The target, a bacterial Activator of Hsp90 ATPase homologue 1/2-like C-terminal domain-containing protein: MTTKSEKPVHVYRVHIKATPEAVWDAITKPEWIERYGYCARAEYDLRPGGKYQAFANTEMAQHGGPNVIIDGEVIEADPPRKLVQTWRILWDPEMKEEGFRRLTWEIEVSPYGITSLTVTHEVGDAPKTAAITSGAIKEAGGGWSYILSDLKTLLETGKTLSAA

The starting binder, a 122-residue nanobody: EVQLVESGGGLVQPGRSLTLSCAASGFAFSNNTAGWYRQAPGKQRELVAAIKDGVTDYADSVKGRFTISRDNAKNSIYLQMNSLRPEDTALYYCALRIKFRAGPFRIYMRYWGQGTQVTVSS

The site combined the target's hydrophobic Y38, M60 and W91 with H63, Y146 and acidic residues such as D92, E94 and E139. The nanobody engaged it mainly through its CDR3 loop. Numbering runs sequentially along each chain, not by an antibody scheme, and every mutation is in the binder. All structures and binding changes here were computed, not measured.

Step 1 introduced F27Y and I107T, and with them the binder was predicted to bind less strongly. F27, in CDR1, had rested on target H63, and I107 on target M60 and W91. The variant could not be placed reliably. A small, polar threonine may suit those greasy neighbors poorly, though either mutation could have been responsible.

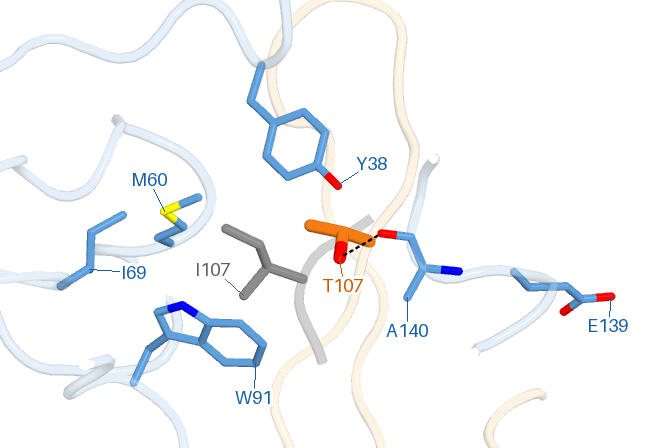
I107T near target Y38, M60 and W91, with the old side chain gray, the new one orange and target residues blue. The close-ups each come from a single predicted structure, whose polar contacts are dashed; the text counts only contacts that most of the models share.

Summary for step 2, R97K with Y108F: a predicted improvement, and the new running best. R97 had only grazed target E139, and K97 found no steady partner. F108 lay against target E139 and A140 as the tyrosine had, suggesting that the hydroxyl was dispensable, while binder F105 gained contact with target G37. Neither mutation can be credited alone.

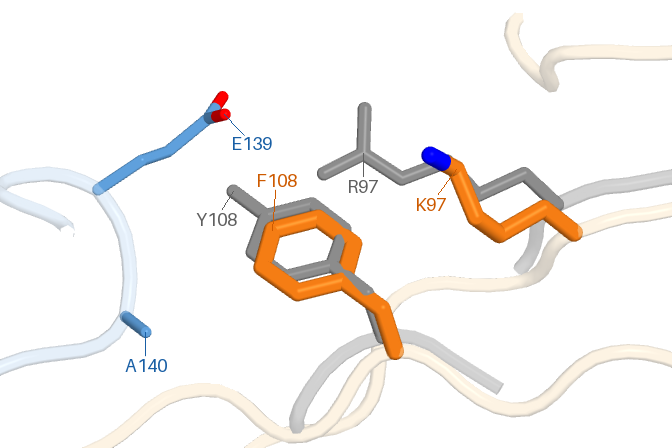
Y108F and R97K with target E139 and A140.

In step 3's F100I, A102F and P104M variant, predicted binding was about as strong as in the running best, which stayed. I100 kept phenylalanine's partners, F102 reached beyond target Y38 to residues including M60 and I69, and M104 traded target Y146 for S162. Binder M109 shifted from target P66 and W91 to G65, perhaps offsetting the added packing.

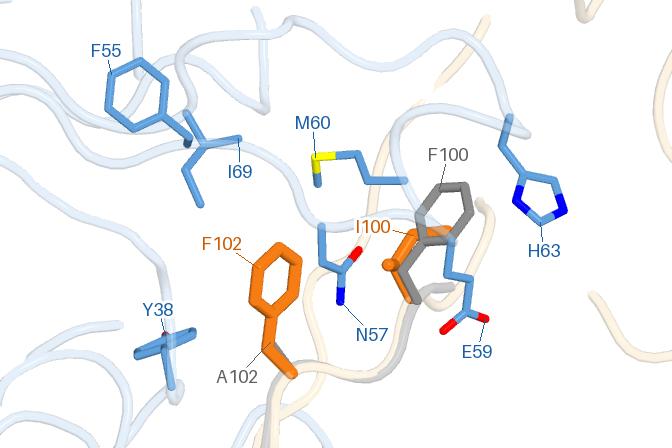
A102F and F100I among target Y38, E59, M60, H63 and I69.

Step 4, the R101K variant, brought no predicted gain or loss and was set aside. Both residues hydrogen-bonded to target N57 through their backbone, which probably explains why exchanging one basic side chain for another mattered so little.

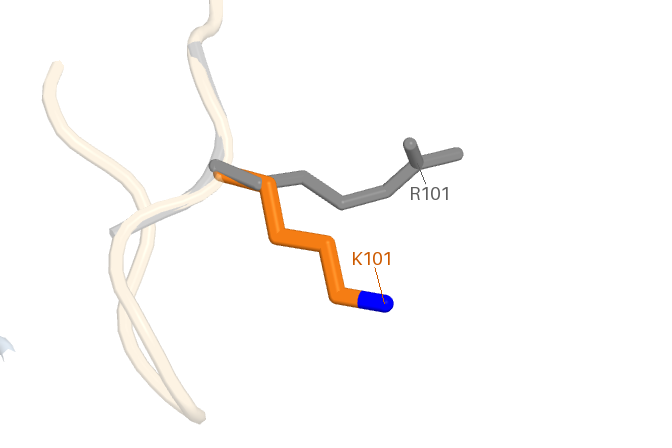
R101K, with no target residue close enough to be drawn.

With R110H in step 5, the binder was expected to bind about as strongly, and arginine stayed. Its salt bridge to target D92 gave way to a backbone-to-backbone hydrogen bond with target W91 and packing against P93, apparently an even exchange.

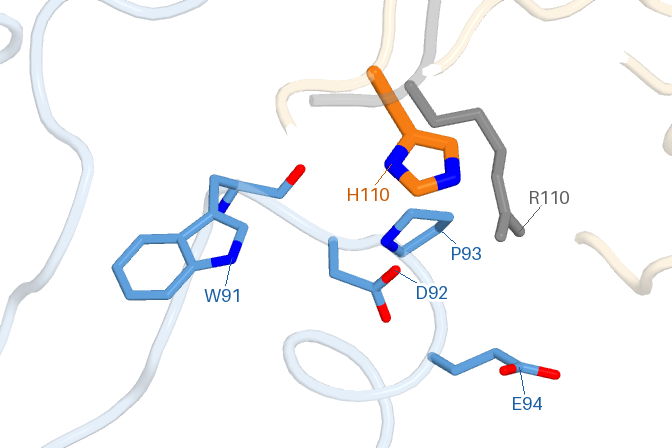
R110H beside target W91, D92, P93 and E94.

Summary for step 6, A102V, R106K and F108Y: a large predicted setback. A102 had touched target Y38, R106 had paired backbones with target A140, and F108 had covered target E139 and A140. No dependable model of the new complex emerged, so the contacts cannot explain why these conservative swaps cost so much.

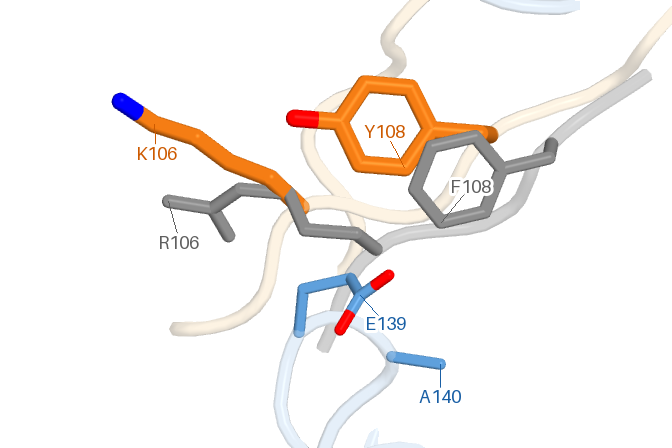
F108Y and R106K next to target E139 and A140.

In step 7's I107E variant, modelled binding was far weaker than in the running best, with no trustworthy placement on the target. Isoleucine had nestled among target Y38, M60 and W91. Glutamate there would probably have to shed its water without an opposite charge to compensate. As a lone mutation, it showed directly that position 107 was sensitive.

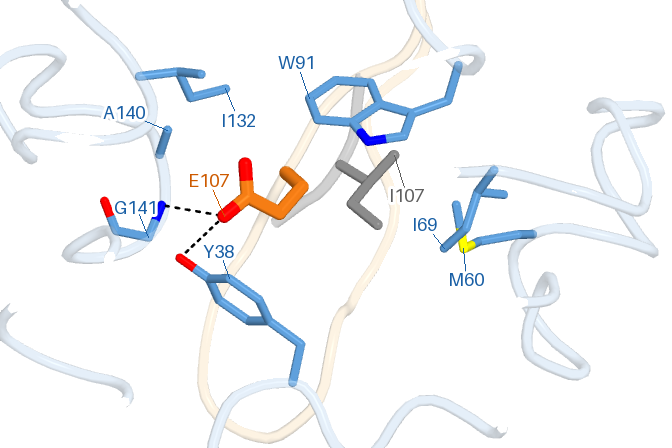
I107E among target Y38, M60, I69 and W91.

Step 8, the A102V, P104H and R110S variant, was dropped for weaker predicted binding. Valine only brushed target Y38, where alanine had packed. H104 added a hydrogen bond to the backbone of target G141, and S110 replaced the salt bridge to target D92 with hydrogen bonding. Binder R101 lost its bond to target N57, hinting that the loop sat less comfortably.

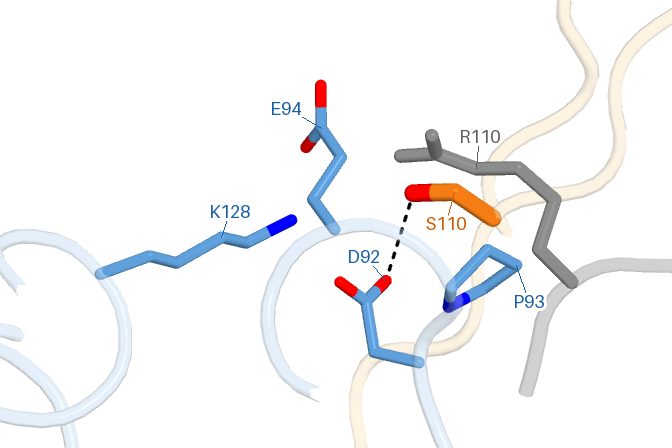
R110S near target D92, P93, E94 and K128.

Given F27K and R106L in step 9, the binder was predicted to hold about as strongly, so neither was kept. K27 still lay against target H63 and added a hydrogen bond to it. L106 lost arginine's packing on target A140 but preserved the backbone pairing, which needs no particular side chain.

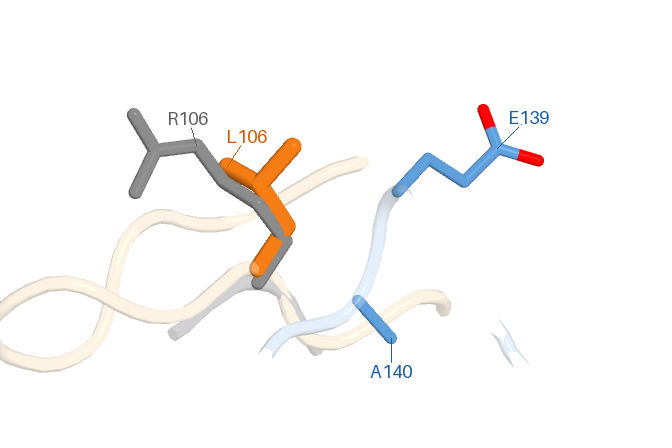
R106L beside target E139 and A140.

Summary for step 10, F100K: a neutral change in predicted binding, not carried forward. Lysine still packed along target E59 and M60, as its long carbon chain allows, and hydrogen-bonded to H63 and the backbones of E59 and Q62. Elsewhere, binder Y111 gained a bond to target Q62 and binder R106 lost its bond to target A140. An aromatic ring seemed optional here.

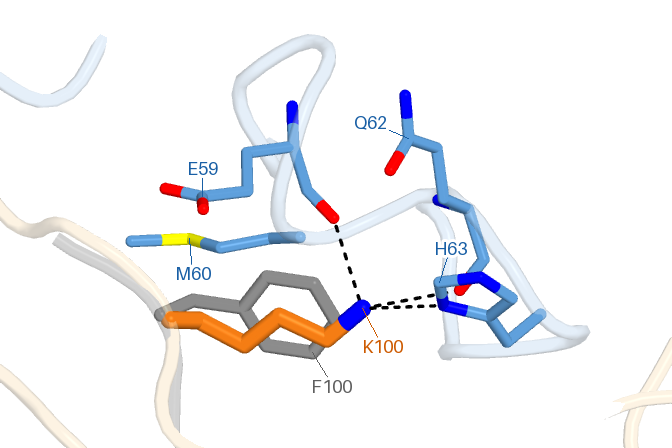
F100K against target E59, M60, Q62 and H63.

In step 11's F105Q, R106H and F108L variant, predicted binding was stronger, making it the running best. Q105 gave up target G37 and I147 but kept Y38, G141 and Y146, and hydrogen-bonded to the backbone of G142. H106 lost the pairing with target A140, while L108 retained its packing and added a backbone hydrogen bond to target W91. Glycine-rich loops leave their backbone accessible, which may suit glutamine's amide, but the gain belonged to the trio.

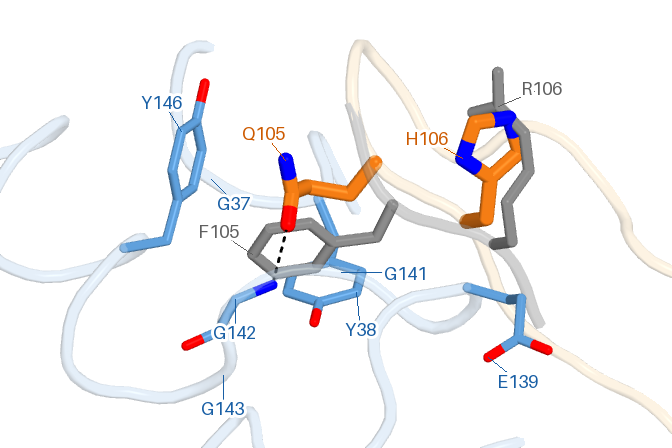
F105Q and R106H with target Y38, E139, G141, G142 and Y146.

Step 12, the G26K, A102W and P104Q variant, bound worse in the prediction and was discarded. Position 26 still only skimmed target H63, and 104 stayed on target S162. W102 spread from target Y38 onto A40, M60, I69 and W91. It may have crowded the patch that binder I107 already used; touching more of the target did not ensure a better design.

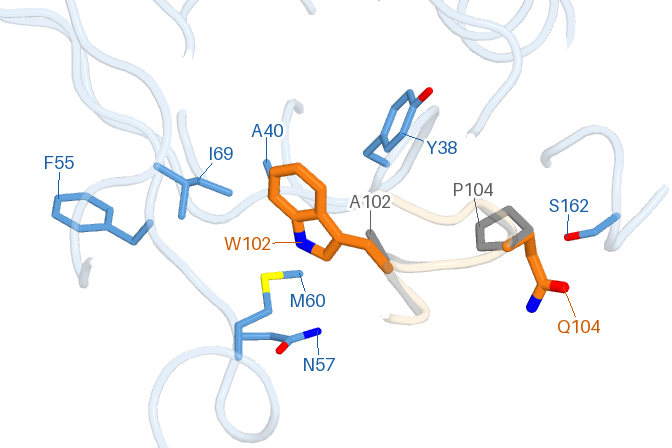
A102W and P104Q near target Y38, M60, I69 and S162.

With P104L, I107Y and R110S in step 13, the binder was expected to bind about as strongly, and the running best stood. L104 stayed on target S162, and Y107 kept isoleucine's partners while adding target I69, so the patch could accept an aromatic ring. S110 exchanged salt bridges with target D92 and E94 for a hydrogen bond to D92. Nearby, binder K99 and H106 took up the packing on target E139 and A140 that binder L108 lost.

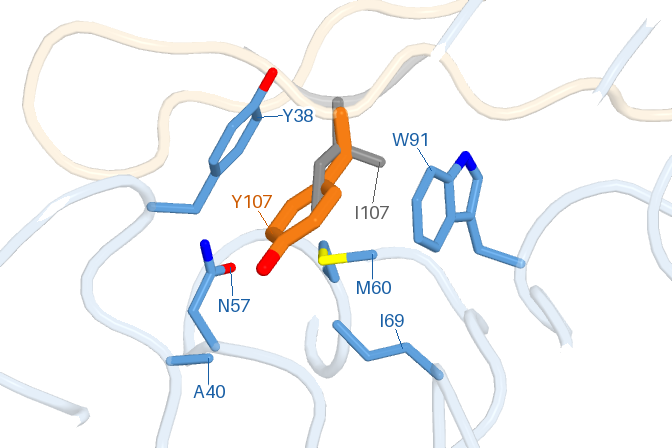
I107Y among target Y38, M60, I69 and W91.

Summary for step 14, F100L with Y111S: a predicted setback. L100 kept the contacts with target E59, M60 and H63, but S111 lost tyrosine's hydrogen bond to the H63 backbone and found no lasting replacement. Since position 100 had tolerated other residues, serine's short reach was the likelier cause, though it was not tested alone.

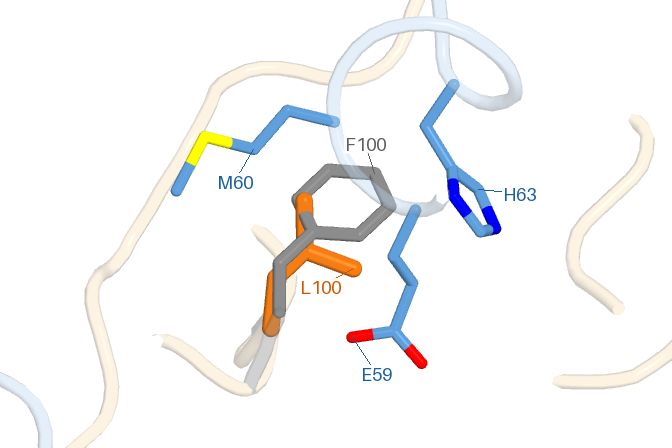
F100L against target E59, M60 and H63.

In step 15's P104N variant, computed binding roughly matched the running best, and proline stayed. Where proline had simply leaned on target S162, asparagine hydrogen-bonded to target G37, D150 and S162. However, binder Q105 slipped off target G141 and Y146, and binder L108 lost its bond to target W91, so gains and losses may have cancelled.

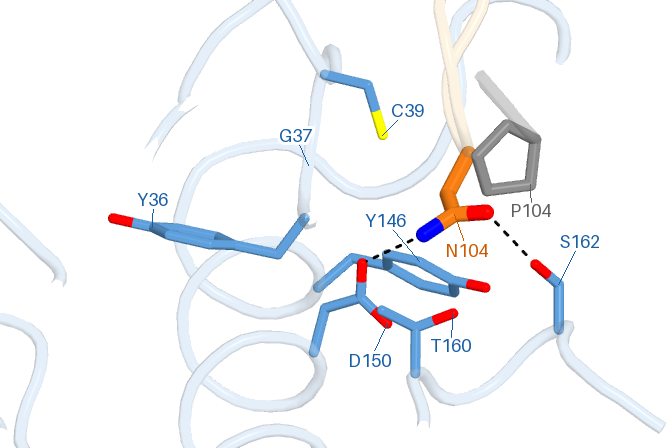
P104N near target G37, Y146, D150 and S162.

Step 16, the A102W, I107Y and L108I variant, was rejected for far weaker predicted binding. L108 had bonded to target W91, and A102 and I107 had shared target Y38. Tryptophan and tyrosine had each reached target M60, I69 and W91 in separate variants, so together they may have competed for space. Without a reliable structure, that remains an inference.

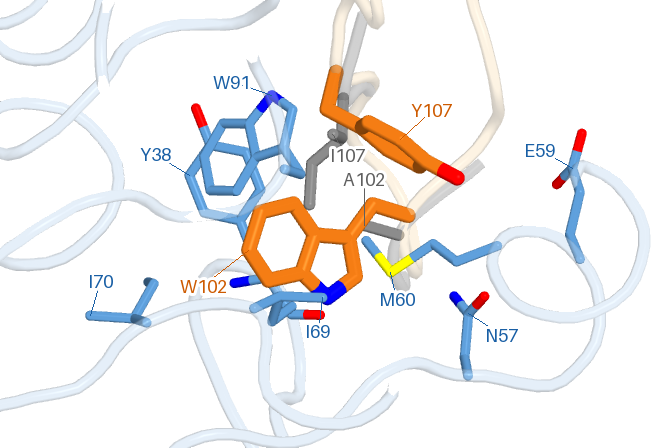
A102W and I107Y with target Y38, M60, I69 and W91.

Carrying G26A and M109G in step 17, the binder was predicted to bind about as strongly, and neither was adopted. Glycine surrendered methionine's packing on target M60 and W91. Meanwhile A26 settled against target G64, and binder F27 and N31 gained hydrogen bonds to target H63, so CDR1 may have made up the difference.

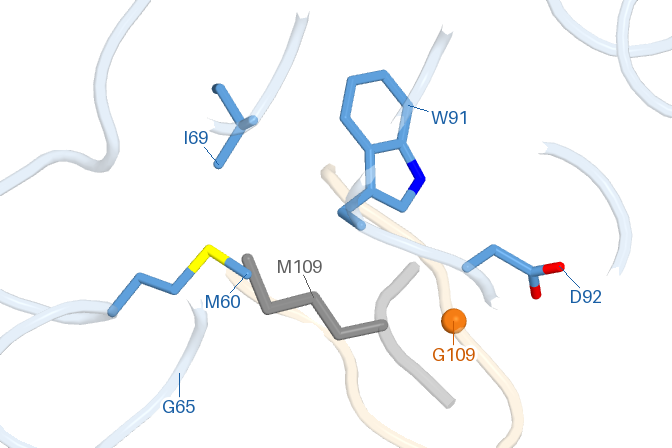
M109G near target M60, G65, W91 and D92.

Summary for step 18, R110G: a large predicted improvement, and the new running best. Arginine's salt bridges to target D92 and E94 vanished, and glycine paired backbones with target W91. Binder K97 took over both acids, while framework R45 formed a salt bridge with target E97. H110 had made the same backbone bond without benefit in an earlier background, so that bond alone seems insufficient. More plausibly, removing the side chain let the binder settle where other charges could pair.

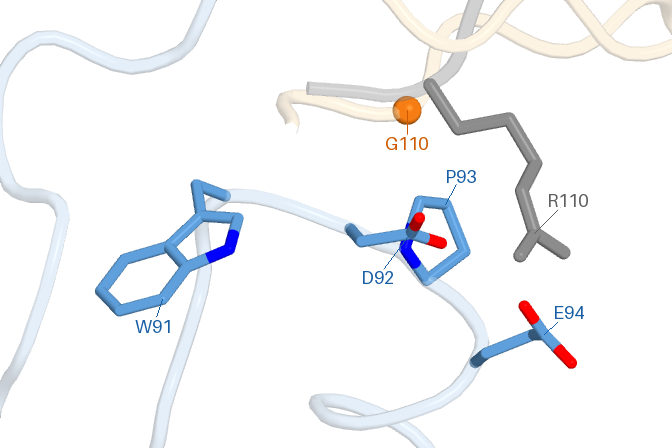
R110G beside target W91, D92, P93 and E94.

The best design overall carried R97K, F105Q, R106H, Y108L (by way of F108) and R110G. It had a confidently modelled interface and was predicted to bind far better than the start.

Its sequence: EVQLVESGGGLVQPGRSLTLSCAASGFAFSNNTAGWYRQAPGKQRELVAAIKDGVTDYADSVKGRFTISRDNAKNSIYLQMNSLRPEDTALYYCALKIKFRAGPQHILMGYWGQGTQVTVSS

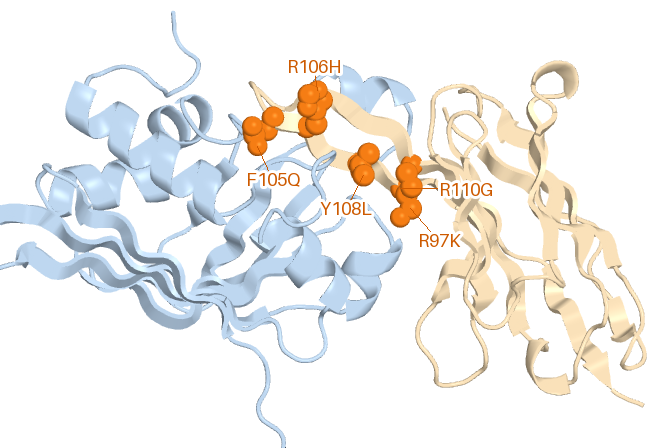
The whole final complex, with the target pale blue, the binder pale orange and side chains that differ from the start as orange spheres.

The predictions favor a CDR3 that covers target Y38, M60 and W91 with a sizeable hydrophobic residue at 107, next to a small alanine at 102. They favor glycine at 110, the only improvement traced to a single mutation, with binder K97 and R45 meeting the target's acidic D92, E94 and E97. Glutamine at 105 and leucine at 108, which arrived together with H106, combine packing with hydrogen bonds involving the backbone. Tyrosine at 111 appears worth keeping for its reach to target H63. Position 100 accepts varied side chains long enough to pack, and 101 and 104 also leave some freedom.

Above all, the predictions argue against a negative charge at 107. Less certainly, because the mutations came in groups, they disfavor a small polar residue at 107, a short one at 111, and added bulk at 102, especially when 107 grows too.